# Nanobody designs against an ATP-cone domain-containing protein

The target was an ATP-cone domain-containing protein from Candidatus Staskawiczbacteria.

Target sequence: MANFVVKKDGTKSTFDIEKMKAGIKAAATEAELSDGEADNIAEEVSNLVTTSIEDQEEVTSSDIREKILSELDISYPIVAESWRSHEESKG

Starting nanobody, numbered sequentially along the chain: QVQLVESGGGSVQAGGSLRLSCAASGRTSLTVALAWFRQAPGKERENVAVISVLKGKTYYAESVKGRFTISRDNAKNTVYLQMNSLKPEDTAVYYCAASRTRLRGDYRPEKFDYWGQGTQVTVSS

Structure prediction before any mutation:
Amino acid sequence: MANFVVKKDGTKSTFDIEKMKAGIKAAATEAELSDGEADNIAEEVSNLVTTSIEDQEEVTSSDIREKILSELDISYPIVAESWRSHEESKG
Amino acid sequence: QVQLVESGGGSVQAGGSLRLSCAASGRTSLTVALAWFRQAPGKERENVAVISVLKGKTYYAESVKGRFTISRDNAKNTVYLQMNSLKPEDTAVYYCAASRTRLRGDYRPEKFDYWGQGTQVTVSS
Repeated sequence: MANFVVKKDGTKSTFDIEKMKAGIKAAATEAELSDGEADNIAEEVSNLVTTSIEDQEEVTSSDIREKILSELDISYPIVAESWRSHEESKG
Repeated sequence: QVQLVESGGGSVQAGGSLRLSCAASGRTSLTVALAWFRQAPGKERENVAVISVLKGKTYYAESVKGRFTISRDNAKNTVYLQMNSLKPEDTAVYYCAASRTRLRGDYRPEKFDYWGQGTQVTVSS
């Protein structure tokens, strides 16, 4: 299981699945999906990403982002678009 | 997957108007953009207009700017093409199309994953 996330500024934090779920849920909500749909997507995608990194001691936040978007692009492209659009609005 | 069905085609005299509809069904959450294409006999299929699902941003081919309007009704999963000031050169089969991926200004037919069967528009002088 992944133990640490290395952020863009070089700091480390413990991997937090609930923070990841919250981010996915926010993107789904912004894409106007229902609360139930957003919860289901967040649970499904976070479990897939967690499984994909479980044997890595450290992962970068960029790696986690790419894995989330890879899963969303396959099954929930509108949520992936919402996620990318949100990132672009922040510059 | 996603099914697209066009309607609203027909014959009209030059200067007239038509409104095309495209009903989307199935897993419509798979799509991030919808578009209208057209193909005249002996010519390649060309993009006419695009609309993004999330923000409703639109693109139009130069040949139709100011005359055609693409729009979407989220509640009905339907996209429309309002065609005004029609010209004989607008005569074509019109296709509805949808993309799973962000287009980034690339509106070639190869970028679209789902297609309708088309509806004929004929503009007579």

All structures and binding outcomes were computed, and none was measured experimentally.

## Design 1: L30P/V53L/L54F

The L30P/V53L/L54F variant was predicted to bind less avidly than the incumbent, the starting nanobody. Binder L30 in CDR1 had rested on target P77, while in CDR2, V53 lay against target I78 and L54 against target A31, E81 and S82. The variant could not be placed reliably, and no single edit could be blamed.

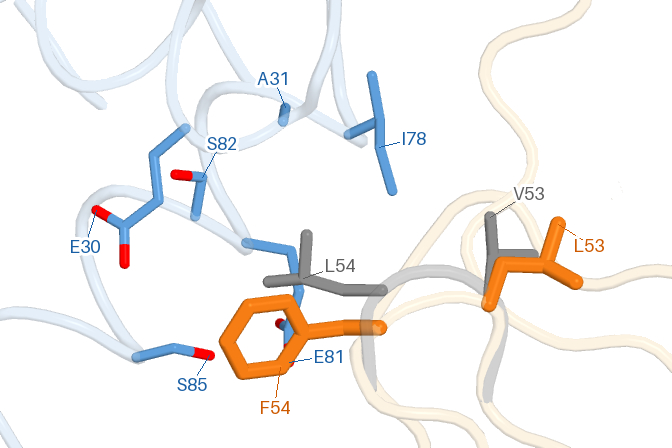
L54F and V53L overlaid on the earlier pose near target A31, I78, E81 and S82, with old side chains gray, new ones orange and target residues blue. The close-ups each come from a single predicted structure, whose polar contacts are dashed; the text counts only contacts that most of the models share.

## Design 2: S29Q

S29Q probably left the binder holding the target about as tightly as before. In CDR1, serine had grazed target P77 and I78. The longer glutamine also reached S75 and Y76, but only lightly, and was not adopted.

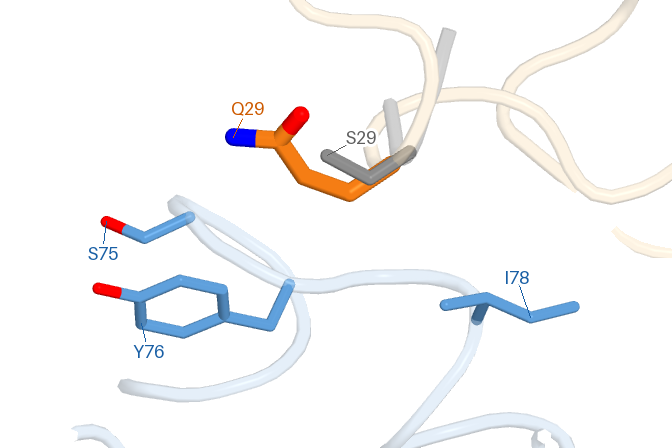
S29Q with target S75, Y76 and I78.

## Design 3: L54Y

For L54Y, the prediction was that binding deteriorated. Leucine's contacts with target A31, E81 and S82 gave way to an uncertain binding mode. A broad aromatic ring may have fitted poorly between these helical residues.

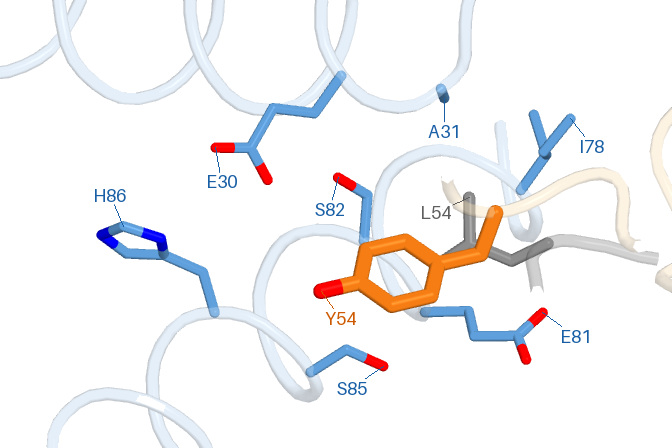
L54Y with nearby target residues, including A31, E81 and S82.

## Design 4: R100A

Against the target, R100A was predicted to perform worse than the incumbent. This CDR3 arginine had hydrogen-bonded to the backbone of target D73 and I74. Alanine has neither the reach nor the side-chain donors to do so, which may explain why no dependable pose emerged.

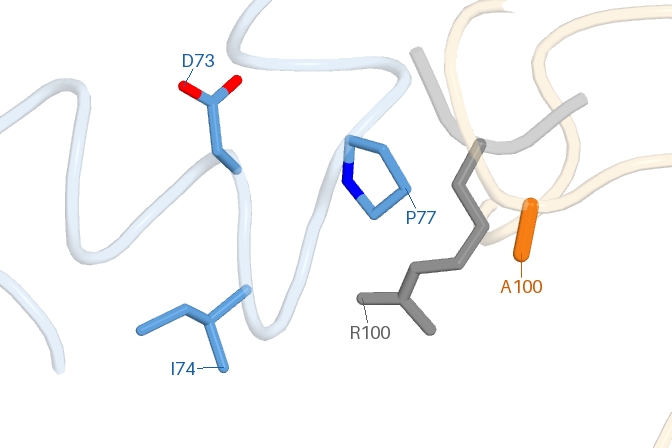
R100A with target D73, I74 and P77.

## Design 5: V32I

The binder received V32I in CDR1, and the computed outcome was an improvement in binding. Valine had packed against target P77 and I78. Isoleucine kept these contacts and extended to E81, suggesting that its extra carbon filled spare room along the helix. This design became the incumbent.

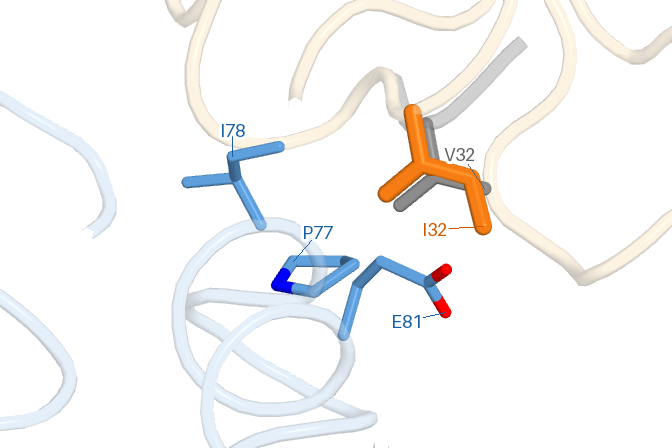
V32I with target P77, I78 and E81.

## Design 6: L30A/R100H/R102K

The L30A/R100H/R102K variant was likely to bind far less avidly than the incumbent, and its placement was unresolved. In CDR3, binder R102 had formed salt bridges with target E81 and E88 and leaned on E81 and R84. Lysine preserved the charge, but the accompanying edits shortened the side chains facing target P77, D73 and I74, so its effect could not be isolated.

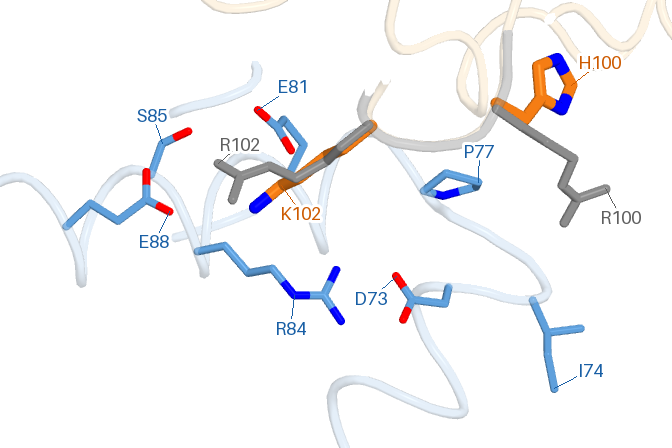
R102K and R100H overlaid on the earlier pose near target D73, I74, E81 and E88.

## Design 7: R102L

R102L probably left the binder holding the target far less tightly, and it yielded no trustworthy pose. Leucine cannot form salt bridges with target E81 and E88, so nonpolar bulk appeared to be a poor substitute for arginine's long, charged side chain.

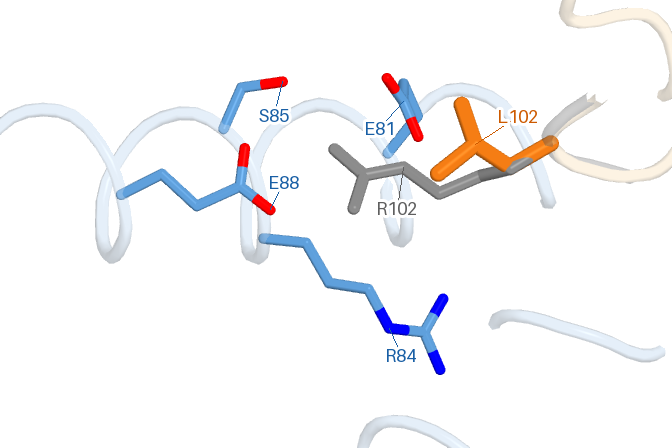
R102L overlaid on the earlier pose beside target E81, R84, S85 and E88.

## Design 8: L30F

For L30F, predicted binding held steady. Phenylalanine retained leucine's contact with target P77 and added S75, while binder R100 also settled against P77. The site evidently had room for a ring, but the added contacts brought no clear benefit and L30 was kept.

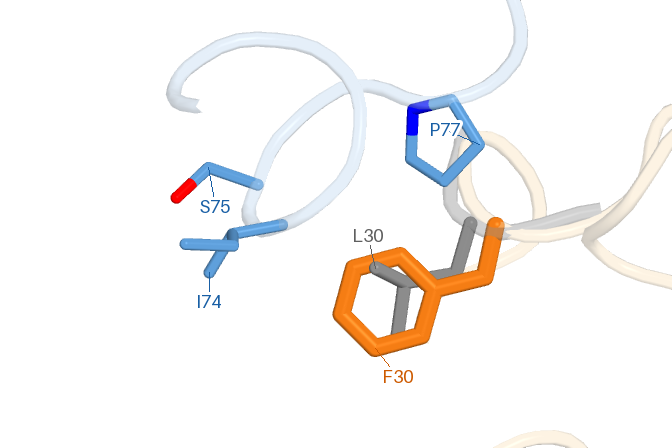
L30F with target I74, S75 and P77.

## Design 9: L54I/K55M/R100E

Against the target, L54I/K55M/R100E was predicted to perform far worse than the incumbent, with no well-defined pose. The edits reshaped binder L54, removed the charge of K55, which had only brushed target S85, and reversed that of R100. Glutamate would be a poor partner for the backbone carbonyls of target D73 and I74, although its share of the loss was unknown.

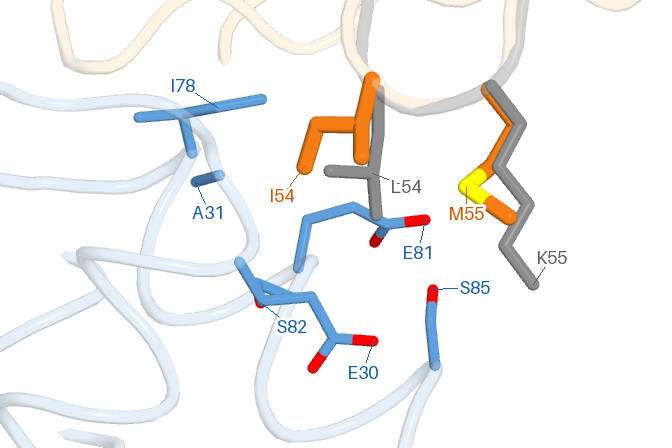
L54I and K55M overlaid on the earlier pose near target A31, E81, S82 and S85.

## Design 10: T31I/V53R/K111R

With T31I/V53R/K111R introduced, the computed outcome was improved binding. Binder I31, like the threonine before it, only skimmed target I78, and R53 packed against I78 as valine had. Position 111 in CDR3 made no persistent target contact with either side chain. Binder R100 gained packing against target P77, and the charge of R53 may have suited this acidic target, but no edit could be credited individually. All three were carried forward in the new incumbent.

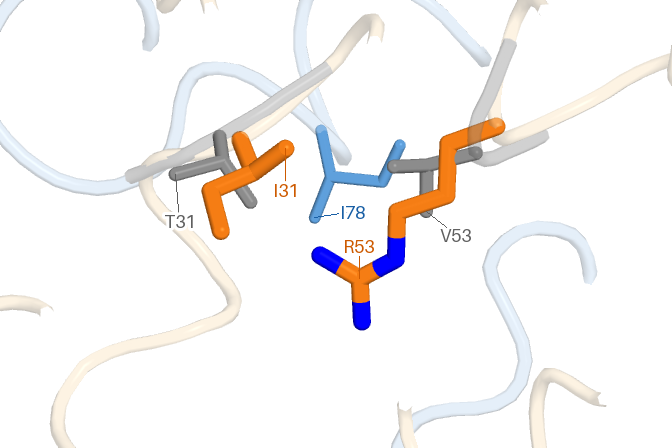
V53R and T31I with target I78.

## Design 11: S29H/L30V/L54N

The S29H/L30V/L54N variant was likely to bind far less avidly than the incumbent, in which binder S29 made a main-chain hydrogen bond with the backbone of target I78. The edits enlarged that serine, shortened L30 over target P77 and made position 54 polar beside target A31. Any of these could have contributed to the uncertain placement.

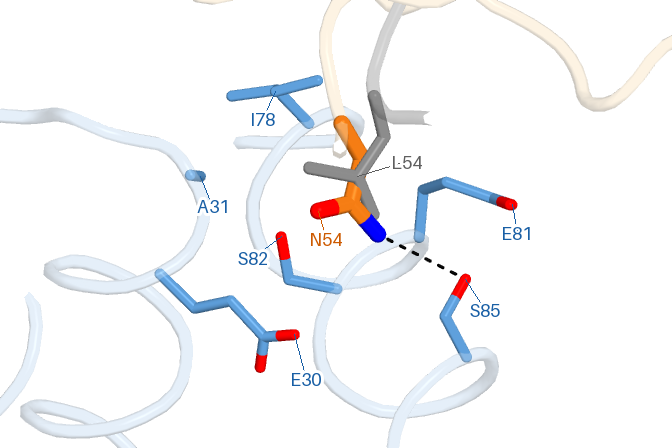
L54N with nearby target residues, including A31, E81 and S82.

## Design 12: S29G

S29G probably left the binder holding the target far less tightly, and no reliable pose was found. Glycine could in principle still make the main-chain bond to target I78. Because glutamine had been tolerated in an earlier background, glycine's flexibility was a plausible cause, perhaps loosening CDR1.

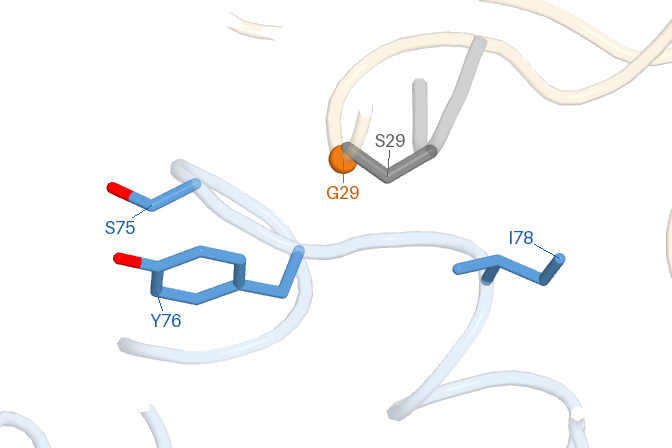
S29G with target S75, Y76 and I78.

## Design 13: R102L

For R102L, now made on the updated incumbent, the prediction was that binding deteriorated sharply. The complex was again poorly defined, reinforcing the inference that the salt bridges to target E81 and E88 anchored CDR3.

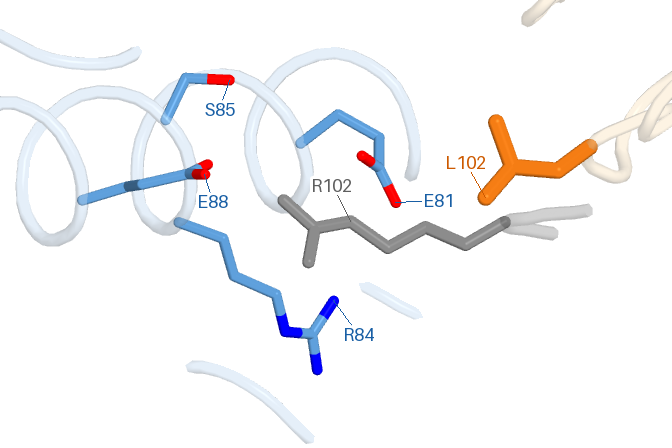
R102L with target E81, R84, S85 and E88.

## Design 14: L54T

Against the target, L54T was predicted to perform worse than the incumbent. Threonine packed against target I78 and E81 but gave up leucine's contacts with A31 and S82. Taken with the tyrosine result, this suggested a site that needed leucine's reach without the width of a ring.

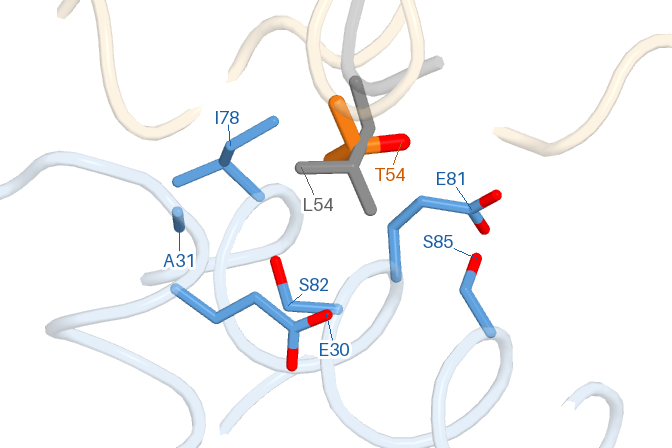
L54T with nearby target residues, including A31, I78, E81 and S82.

## Design 15: L30I

The binder received L30I, and the computed outcome was a large decline in binding. Leucine had rested on target P77, whereas its isomer gave no convincing pose. Since phenylalanine had been tolerated earlier, isoleucine's branching next to the backbone seemed a likelier problem than its size.

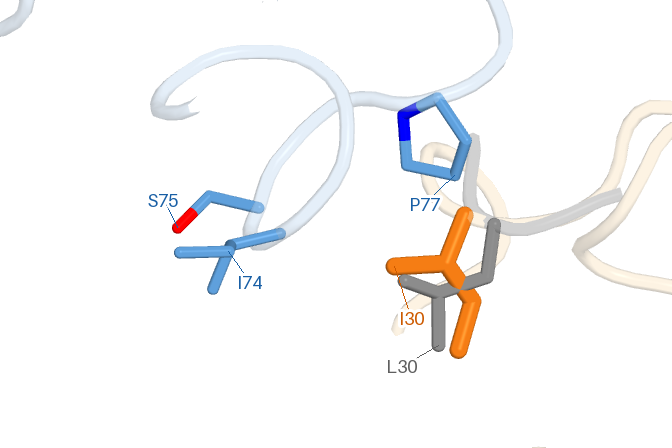
L30I with target I74, S75 and P77.

## Design 16: R27Q/S29G/I32L

The R27Q/S29G/I32L variant was likely to bind far less avidly than the incumbent and could not be positioned with confidence. In CDR1, R27 had hydrogen-bonded to the backbone of target S75, and I32 had covered target P77, I78 and E81. S29G alone had already caused a large predicted loss, so the other edits could not be judged.

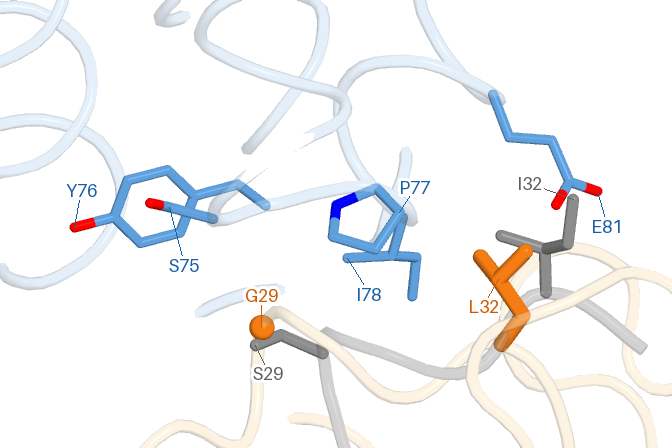
I32L and S29G with target S75, Y76, P77, I78 and E81.

## Design 17: I31E

I31E probably left the binder holding the target far less tightly. Both side chains made only glancing contact with target I78, so the contacts did not explain the loss. Longer-range repulsion between glutamate and the acidic target was one possibility.

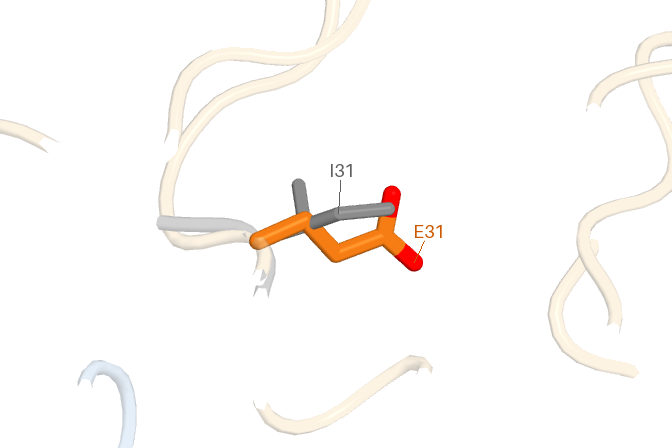
I31E, with no target residue close enough to be drawn.

## Design 18: I31Y

For I31Y, the prediction was that binding improved. Tyrosine remained at the fringe of target I78, and binder R102 lost its packing against target R84, so the contacts offered no explanation for the gain. An indirect effect on the shape of CDR1 was conceivable. The edit was retained.

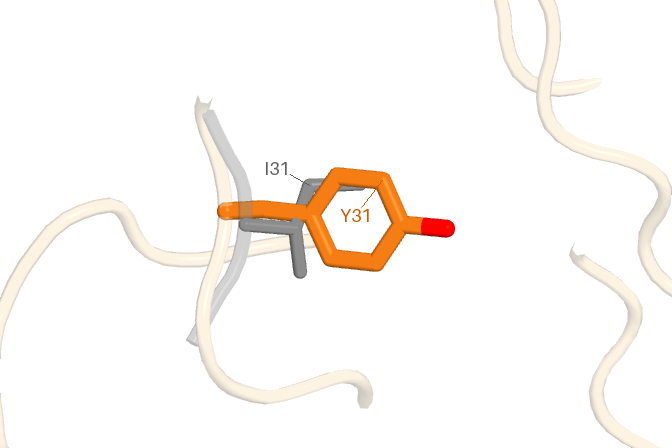
I31Y, with no target residue close enough to be drawn.

## Final design and target preferences

Design 18 was the best overall, carrying T31Y/V32I/V53R/K111R relative to the start. It had a confidently modelled interface and was predicted to bind far better than the starting nanobody.

Final sequence: QVQLVESGGGSVQAGGSLRLSCAASGRTSLYIALAWFRQAPGKERENVAVISRLKGKTYYAESVKGRFTISRDNAKNTVYLQMNSLKPEDTAVYYCAASRTRLRGDYRPERFDYWGQGTQVTVSS

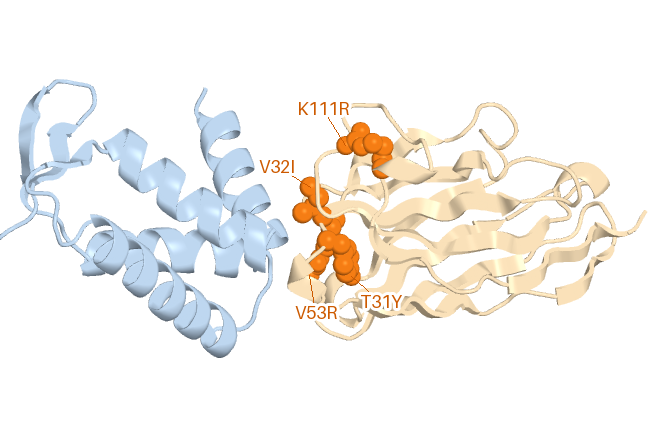
The whole final complex, with the target pale blue, the binder pale orange and side chains that differ from the start as orange spheres.

The predictions favored nonpolar packing around target P77 and I78, supplied by leucine or phenylalanine at binder position 30 and isoleucine at 32, with R53 also lying against I78. Leucine at binder position 54 best suited the site formed by target A31, E81 and S82. Tyrosine was preferred at binder position 31 despite little direct contact.

Around this patch, the predictions favored arginine at binder position 102 for target E81 and E88, and at 100 for the backbone of target D73 and I74. In the final model, binder R27 and S29 hydrogen-bonded to the backbone of target S75, and S29 also packed against target Y76 and kept its main-chain bond to I78. Framework N74 of the binder hydrogen-bonded to target E32, although that position was never varied.

The binder edits to avoid, according to the predictions, were glycine at 29, isoleucine at 30, glutamate at 31, tyrosine or threonine at 54, and nonpolar replacements for R100 or R102.